Substitutions in a minibinder against a DUF3577 domain-containing protein

The target was a DUF3577 domain-containing protein from Gammaproteobacteria.

Target sequence: MSEKSYFDLHITGLGYVNRVREVRPKRGEPFLACDVVAIHGDAEQPERTRFDCRVAGQEAQRLVEAMPTHLEQNRKVLIGFKLGDLYAESFTYADGEKAGETGISLKARLLKISWVRIDGEKVYPPVEARNQETA

Starting binder sequence: NNYDLKELEERVEARVRRDFPGAEIEEVILQLLPRDERAEYLLFEIYFWHKGERFYKSGRVYFNQ

The predicted pose of the binder on its target:
């Protein structure tokens, strides 16, 4: 099998998915993106960190593509995630209240979604019938 | 009878270049959102370069007039 090795720097945790959207770069193909608001720290007073994620991986893309329907209904979409390729990008607001101010985005690739809960109900992985002989 | 995303992208880019002559567009994000009843609007976000600085702009375009 492959003998290739590479260095991993991954972030795992759970977080809410928001702002599922298509990004259209001037060079390259459009891609699917979303915000992942990771929840961490003390469960009584949790902290949040927002990641602007490019959705990578075929399975993750399929799962995220189904989320806009739920988000439009104001349902909470919570995932178990693995992120990679973290980096920061800066930008200057061109107009509005913050015109001229510098913003920072934490960017990452959403590599894997291990589970999905919508309003507390686990919807991925699918519930399998315990009895494989039901049909 | 509705919108072509390429045409909408070009309109957003033209709006940016009008305000920032010579801007080089990096990426555009377009979302069609319901407004209230039967009207929709386009939420756009755009990152571009102007005079060596990276800018972010967002805005809305309404369709039902």
């Amino acid at each position: 099998m492959s003998e290739k090795s590479y260095f991993d720097l991954h972030i795992t945790g759970l977080g809410y998915v928001n702002r599922v959207r298509e990004v259209r770069p001037k060079r390259g193909e459009p891609f699917l993106a979303c915000d992942v608001v990771a929840i961490h720290g003390d469960a009584e007073q949790p902290e949040r960190t927002r990641f602007d994620c490019r959705v990578a991986g075929q399975e993750a893309q399929r799962l995220v593509e189904a989320m806009p329907t739920h988000l439009e209904q104001n349902r909470k979409v919570l995932i178990g995630f693995k992120l990679g390729d973290l980096y920061a990008e800066s930008f200057t607001y061109a107009d509005g209240e913050k015109a001229g101010e510098t913003g920072i985005s934490l960017k990452a690739r959403l590599l894997k979604i291990s589970w999905v809960r919508i309003d507390g109900e686990k919807v991925y992985p699918p519930v399998e019938a315990r009895n494989q002989e039901t049909a | 009878n509705n919108y072509d995303l390429k045409e909408l992208e070009e309109r957003v880019e033209a709006r940016v270049r009008r305000d920032f002559p010579g801007a080089e567009i990096e990426e555009v994000i377009l979302q069609l959102l319901p407004r209230d009843e039967r009207a929709e609007y386009l939420l756009f976000e755009i990152y571009f370069w102007h005079k060596g600085e990276r800018f972010y702009k967002s805005g809305r375009v309404y369709f039902n007039q």

All structures and binding outcomes here were computational estimates, and none was measured.

The first variant changed binder Arg54 to Ser, and predicted binding was far weaker than for the starting design. From the third strand, the arginine had formed a salt bridge with target Glu89 and a hydrogen bond to the backbone of Ser90, while its own backbone paired with target Thr92. With serine, no reliable bound arrangement emerged, probably because so short and neutral a side chain could not replace the arginine's interactions.

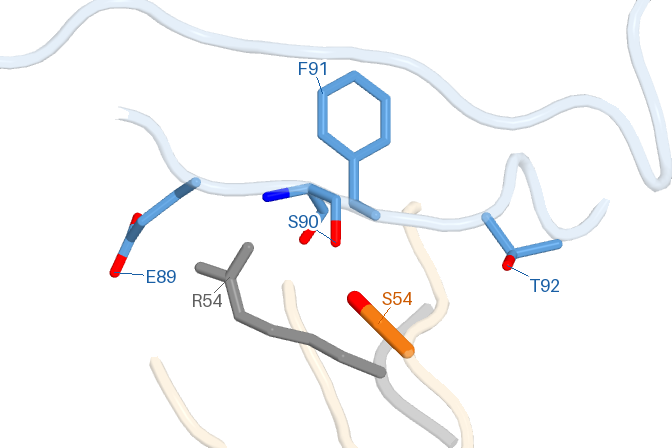
Arg54 to Ser, laid onto the earlier pose, with the old side chain gray, the new one orange and target Glu89, Ser90, Phe91 and Thr92 blue. Here and below, any dashes link polar atoms that lie close in one sampled model; the discussion ignores those that don't recur across predictions.

Changing binder Tyr47 to Phe, on the second strand, was predicted to stabilize the complex, and this variant became the incumbent, the best design so far and the base for further substitutions. Both rings rested against target Phe91, so the contacts alone did not explain the gain. Removing the hydroxyl may have suited a nonpolar patch, where a polar group would be costly to bury.

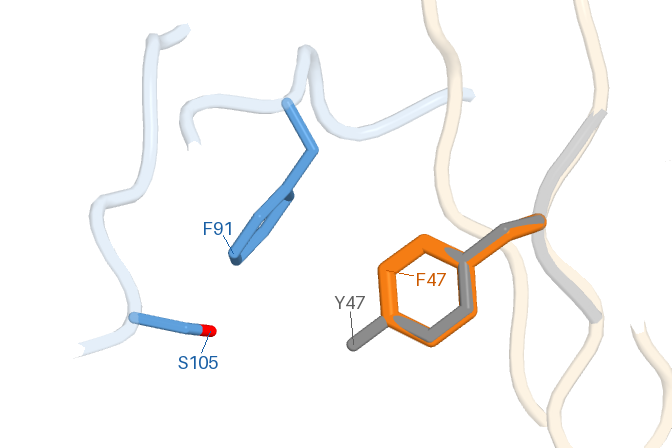
Tyr47 to Phe, beside target Phe91 and Ser105.

With Glu27 to Phe on its first strand, the binder was predicted to bind more weakly than the incumbent. Either side chain lay against target Val23 and Pro25. Elsewhere, binder Gln31 lost its packing against target Arg21, while binder Glu9, Leu32 and Leu33 gained contacts. No clear cause stood out, but nonpolar neighbors evidently did not guarantee a good site for an aromatic ring.

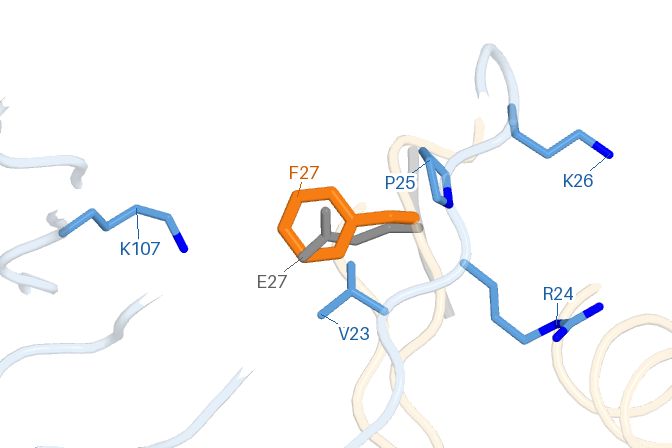
Glu27 to Phe, with target Val23, Arg24, Pro25, Lys26 and Lys107.

The substitution of binder Arg54 to Val was predicted to destabilize the complex greatly. The binder could no longer be placed on the target with confidence. Valine generally suits a strand, but it has neither the charge to pair with target Glu89 nor a side-chain donor for the Ser90 backbone, which suggested the same shortcoming as with serine.

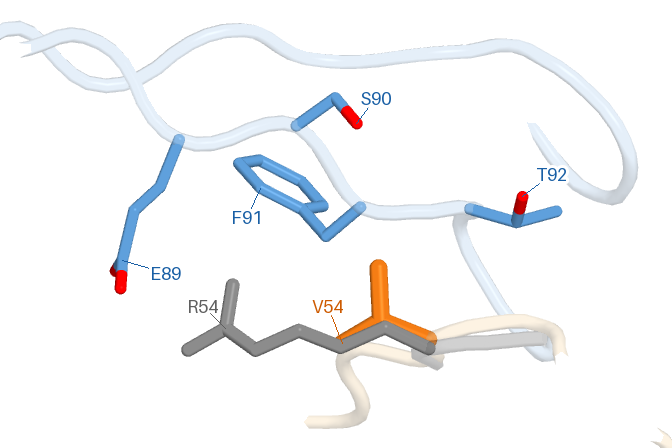
Arg54 to Val, laid onto the earlier pose beside target Glu89, Ser90, Phe91 and Thr92.

The next variant combined binder Ile29 to Trp with Phe55 to Asp, and its predicted binding was much weaker. Ile29, on the first strand, had leaned against target Arg21 and Val23, and Phe55, on the third, had covered target Thr92 and Ala94. The variant had no dependable pose. Tryptophan may have crowded its site, or aspartate may have put charge on a largely nonpolar patch, but the effects could not be separated.

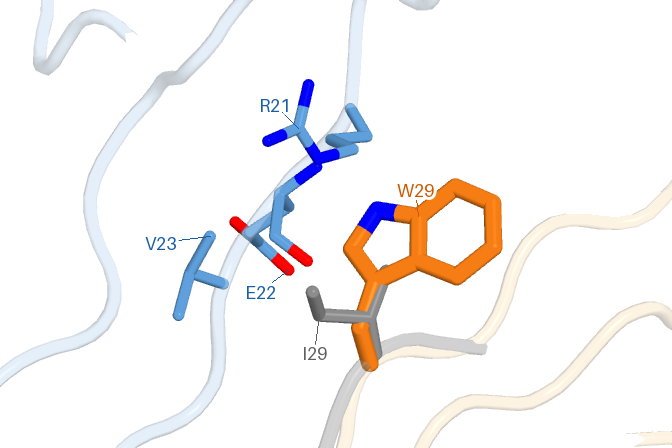
Ile29 to Trp, laid onto the earlier pose beside target Arg21, Glu22 and Val23.

Binder Glu45 to Lys, on the second strand, made predicted binding far weaker. The glutamate had formed a salt bridge with target Arg19, whereas the lysine set a positive charge next to that same arginine. Exchanging attraction for repulsion was the likely cause.

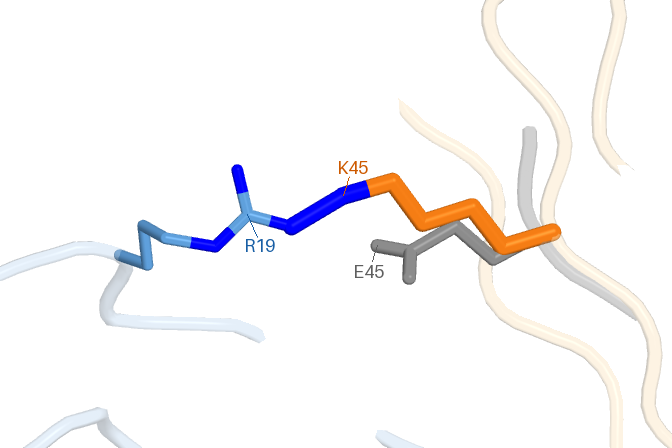
Glu45 to Lys, next to target Arg19.

On the binder's first helix, Glu9 to Lys was predicted to destabilize the complex severely. The glutamate had only grazed target Arg24 in the incumbent, although it had formed a salt bridge there in the starting design. Lysine found no lasting partner, and the binder shifted, with its Glu13 losing a salt bridge and its Glu26 a backbone hydrogen bond, both to target Lys26. New contacts, including a salt bridge from binder Glu27 to target Arg21, apparently did not compensate. The acid may have helped position the helix by this basic patch.

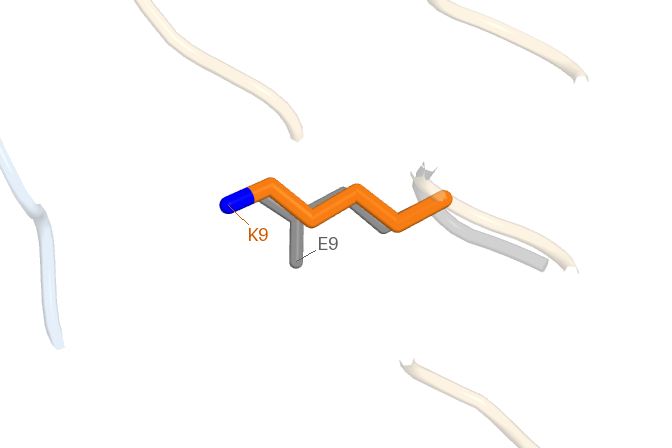
Glu9 to Lys, with the old binder laid onto the new pose and no target residue near enough to draw.

A binder carrying both Phe47 to Arg and Arg54 to Lys was predicted to bind much more weakly. Position 47 gave up its packing against target Phe91 for a salt bridge with target Asp52, near the like charge of Lys107. Binder Lys54 kept the salt bridge to target Glu89 and the backbone pairing with Thr92, but lost the hydrogen bond to Ser90. Either substitution, or both, could have been responsible.

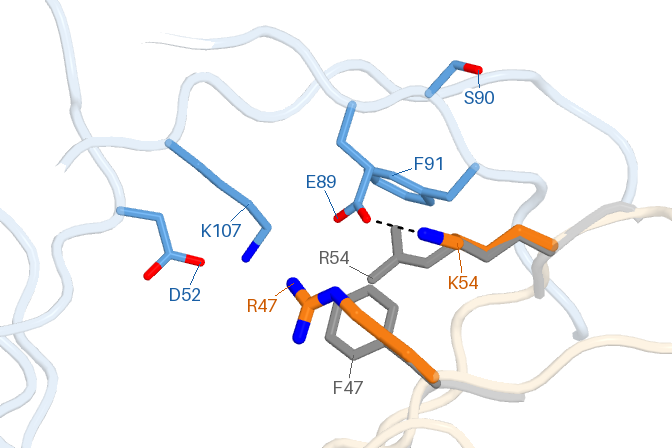
Arg54 to Lys and Phe47 to Arg, among target Asp52, Glu89, Ser90, Phe91 and Lys107.

When binder Gln31 to Met was paired with Arg54 to Tyr, predicted binding was far weaker. Gln31, on the first strand, had hydrogen-bonded to the backbone of target Val20 and rested against Arg21, and no trustworthy pose remained to show new contacts. Losing the arginine could have sufficed, given the serine and valine variants, so the effect of methionine stayed unknown.

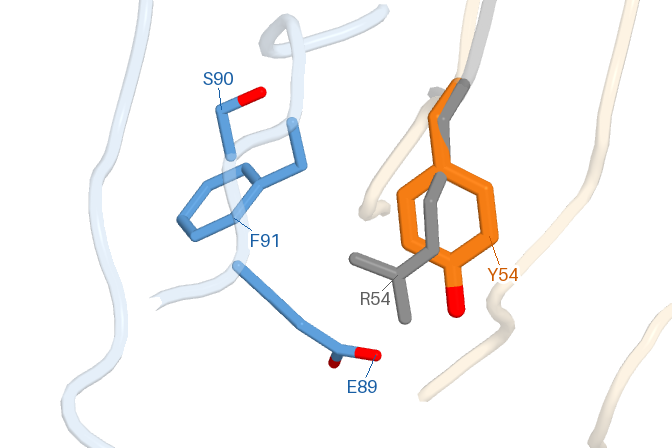
Arg54 to Tyr, laid onto the earlier pose beside target Glu89, Ser90 and Phe91.

Glu53 to Ile and Phe55 to Tyr, both on the binder's third strand, left predicted binding about the same, and the incumbent stayed. The glutamate had packed against and hydrogen-bonded to target Thr92, which isoleucine only brushed. Tyrosine covered target Thr92 and Ala94 as phenylalanine had. The hydrogen bond seemed dispensable, unless the substitutions offset each other.

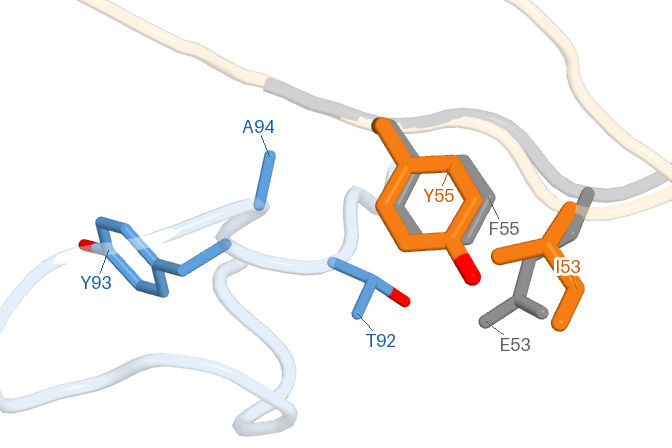
Phe55 to Tyr and Glu53 to Ile, along target Thr92, Tyr93 and Ala94.

Binder Asp19 to Glu, together with Glu53 to Ile, was predicted to stabilize the complex greatly, and both entered the incumbent. Isoleucine now sat against target Thr92, without the former hydrogen bond. On the first helix, Asp19 had lacked a steady partner, while Glu19 approached target Asp95, a like charge that hardly explained a gain. Elsewhere, binder Leu30 and Leu32 gained backbone hydrogen bonds to target Glu22 and Val20, respectively. This longer backbone pairing may have accounted for the result, though neither substitution could be credited alone.

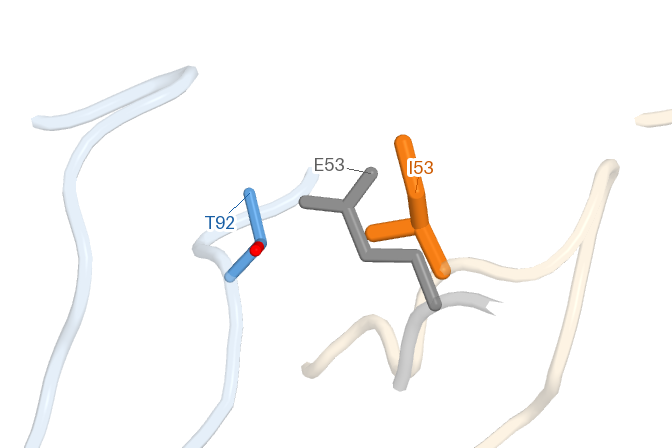
Glu53 to Ile, beside target Thr92.

With Glu26 to Trp on the first strand and Pro34 to Met in the following loop, the binder was predicted to bind far more weakly. Position 26 kept its backbone hydrogen bond to target Lys26. Proline had nestled against Pro68, Thr69 and Glu72 on a target helix, whereas methionine packed only against Pro68 and offered a backbone hydrogen bond to Glu72. A poorer loop fit or the loss of an acid near target Lys26 might have contributed.

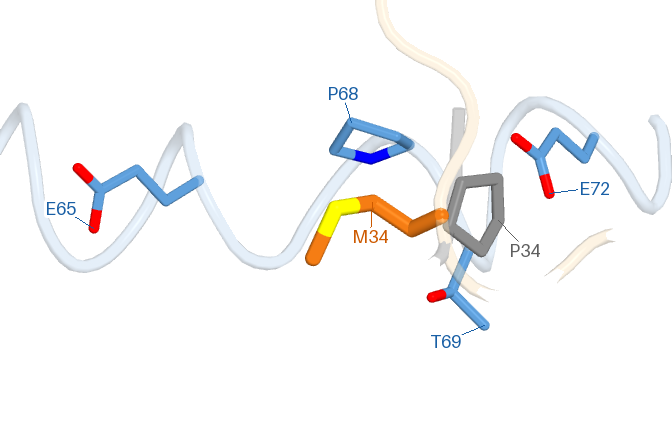
Pro34 to Met, with target Glu65, Pro68, Thr69 and Glu72.

Another variant joined binder Glu37 to Ser with Phe55 to Ser; it was predicted to bind more tightly and became the incumbent. In the loop, Glu37 had stood near the like charge of target Glu72, and serine hydrogen-bonded to that residue instead. Ser55 only skimmed target Thr92 and Ala94, while binder Lys57 gained packing against target Asp95. Relief of repulsion plausibly outweighed the lost aromatic contact, but neither substitution was tried alone.

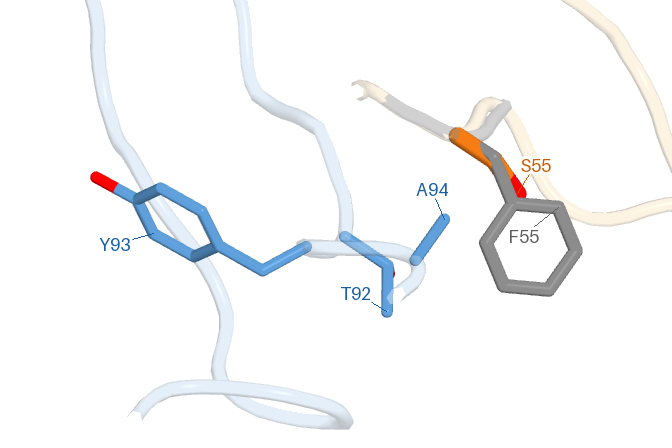
Phe55 to Ser, beside target Thr92, Tyr93 and Ala94.

Changing binder Gln31 to Asp gave weaker predicted binding. In this incumbent the glutamine made only glancing contact with target Val20 and Arg21, and aspartate touched those residues and Arg19 just as lightly. It formed no salt bridge despite the nearby arginines, and the contacts left the loss unexplained.

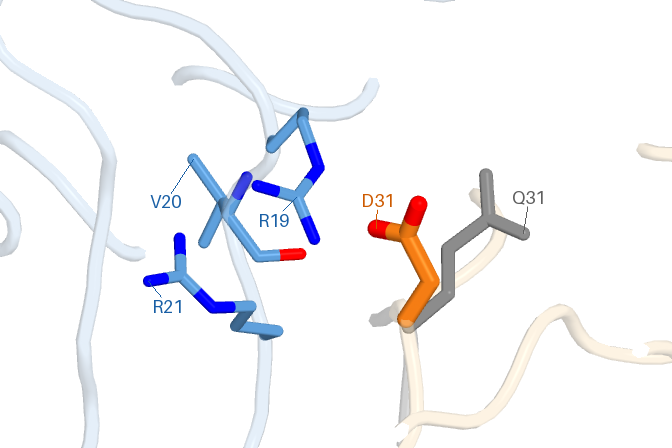
Gln31 to Asp, near target Arg19, Val20 and Arg21.

Binder Glu27 to Pro, combined with Arg54 to Ala, was predicted to destabilize the complex greatly. No convincing bound pose was found. Alanine could not reproduce the arginine's bonds to target Glu89 and Ser90. Proline, which lacks a backbone amide hydrogen and constrains the chain, may also have distorted the first strand where it had met target Val23 and Pro25.

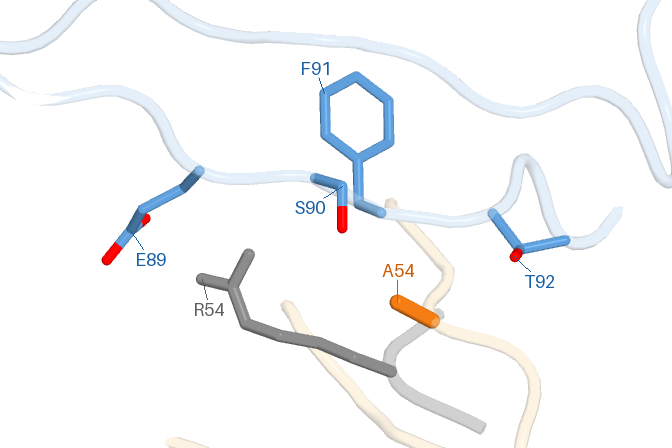
Arg54 to Ala, laid onto the earlier pose beside target Glu89, Ser90, Phe91 and Thr92.

Binder Pro34 to Ala with Ile53 to Thr left predicted binding essentially unchanged, and neither was kept. Alanine retained packing against target Thr69, though not Pro68, and its backbone hydrogen-bonded to Glu72. Threonine lay against target Thr92 as isoleucine had, so both sites seemed to accept these compact replacements.

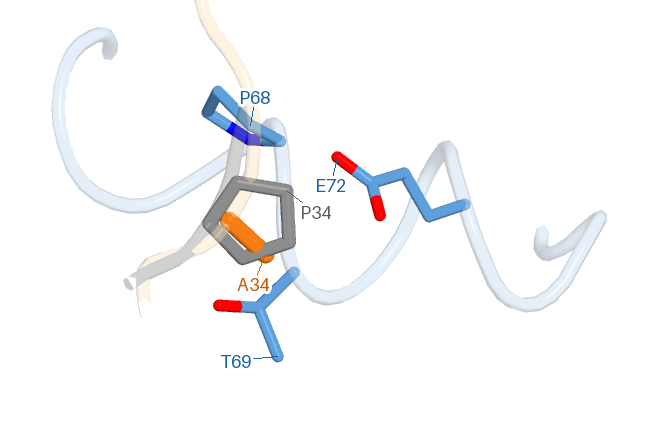
Pro34 to Ala, with target Pro68, Thr69 and Glu72.

The best design overall carried Asp19 to Glu, Glu37 to Ser, Tyr47 to Phe, Glu53 to Ile and Phe55 to Ser. It was predicted to bind far more tightly than the starting design, through a confidently modelled interface.

Final binder sequence: NNYDLKELEERVEARVRREFPGAEIEEVILQLLPRDSRAEYLLFEIFFWHKGIRSYKSGRVYFNQ

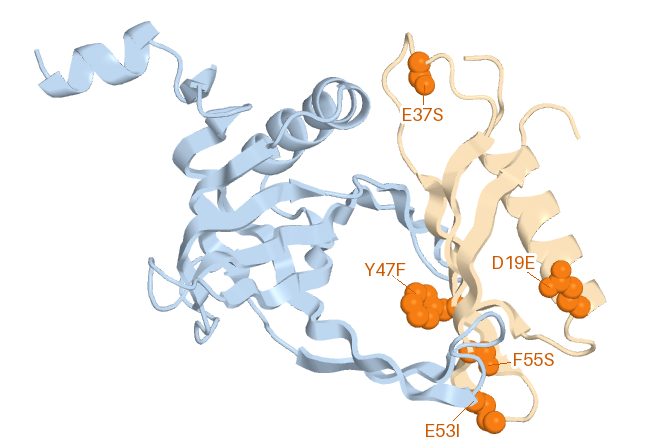
The whole final complex, with the target pale blue, the binder pale orange and side chains that differ from the start as orange spheres.

The predictions favored a binder that paired its backbone with two stretches of the target: binder Glu26, Val28, Leu30 and Leu32 along target Val20 through Lys26, and binder Arg54 and Tyr56 along target Thr92 through Ala94. Among side chains, they favored arginine at binder position 54 for target Glu89 and Ser90, phenylalanine at 47 for target Phe91, and acids at 45 and 9 facing target Arg19 and Arg24. Paired substitutions gave less direct support for glutamate at binder position 19 with isoleucine or threonine at 53, a compact residue at 34, and a small neutral hydrogen-bonding residue at 37 beside target Glu72. Position 55 did not need a ring.

The binder changes to avoid, by these predictions, were replacing Arg54, putting lysine at 9 or 45, and placing phenylalanine at 27 or aspartate at 31. Tryptophan at 26 or 29, proline at 27, methionine at 34, arginine at 47 and aspartate at 55 also warranted caution, although each was tried only alongside another substitution.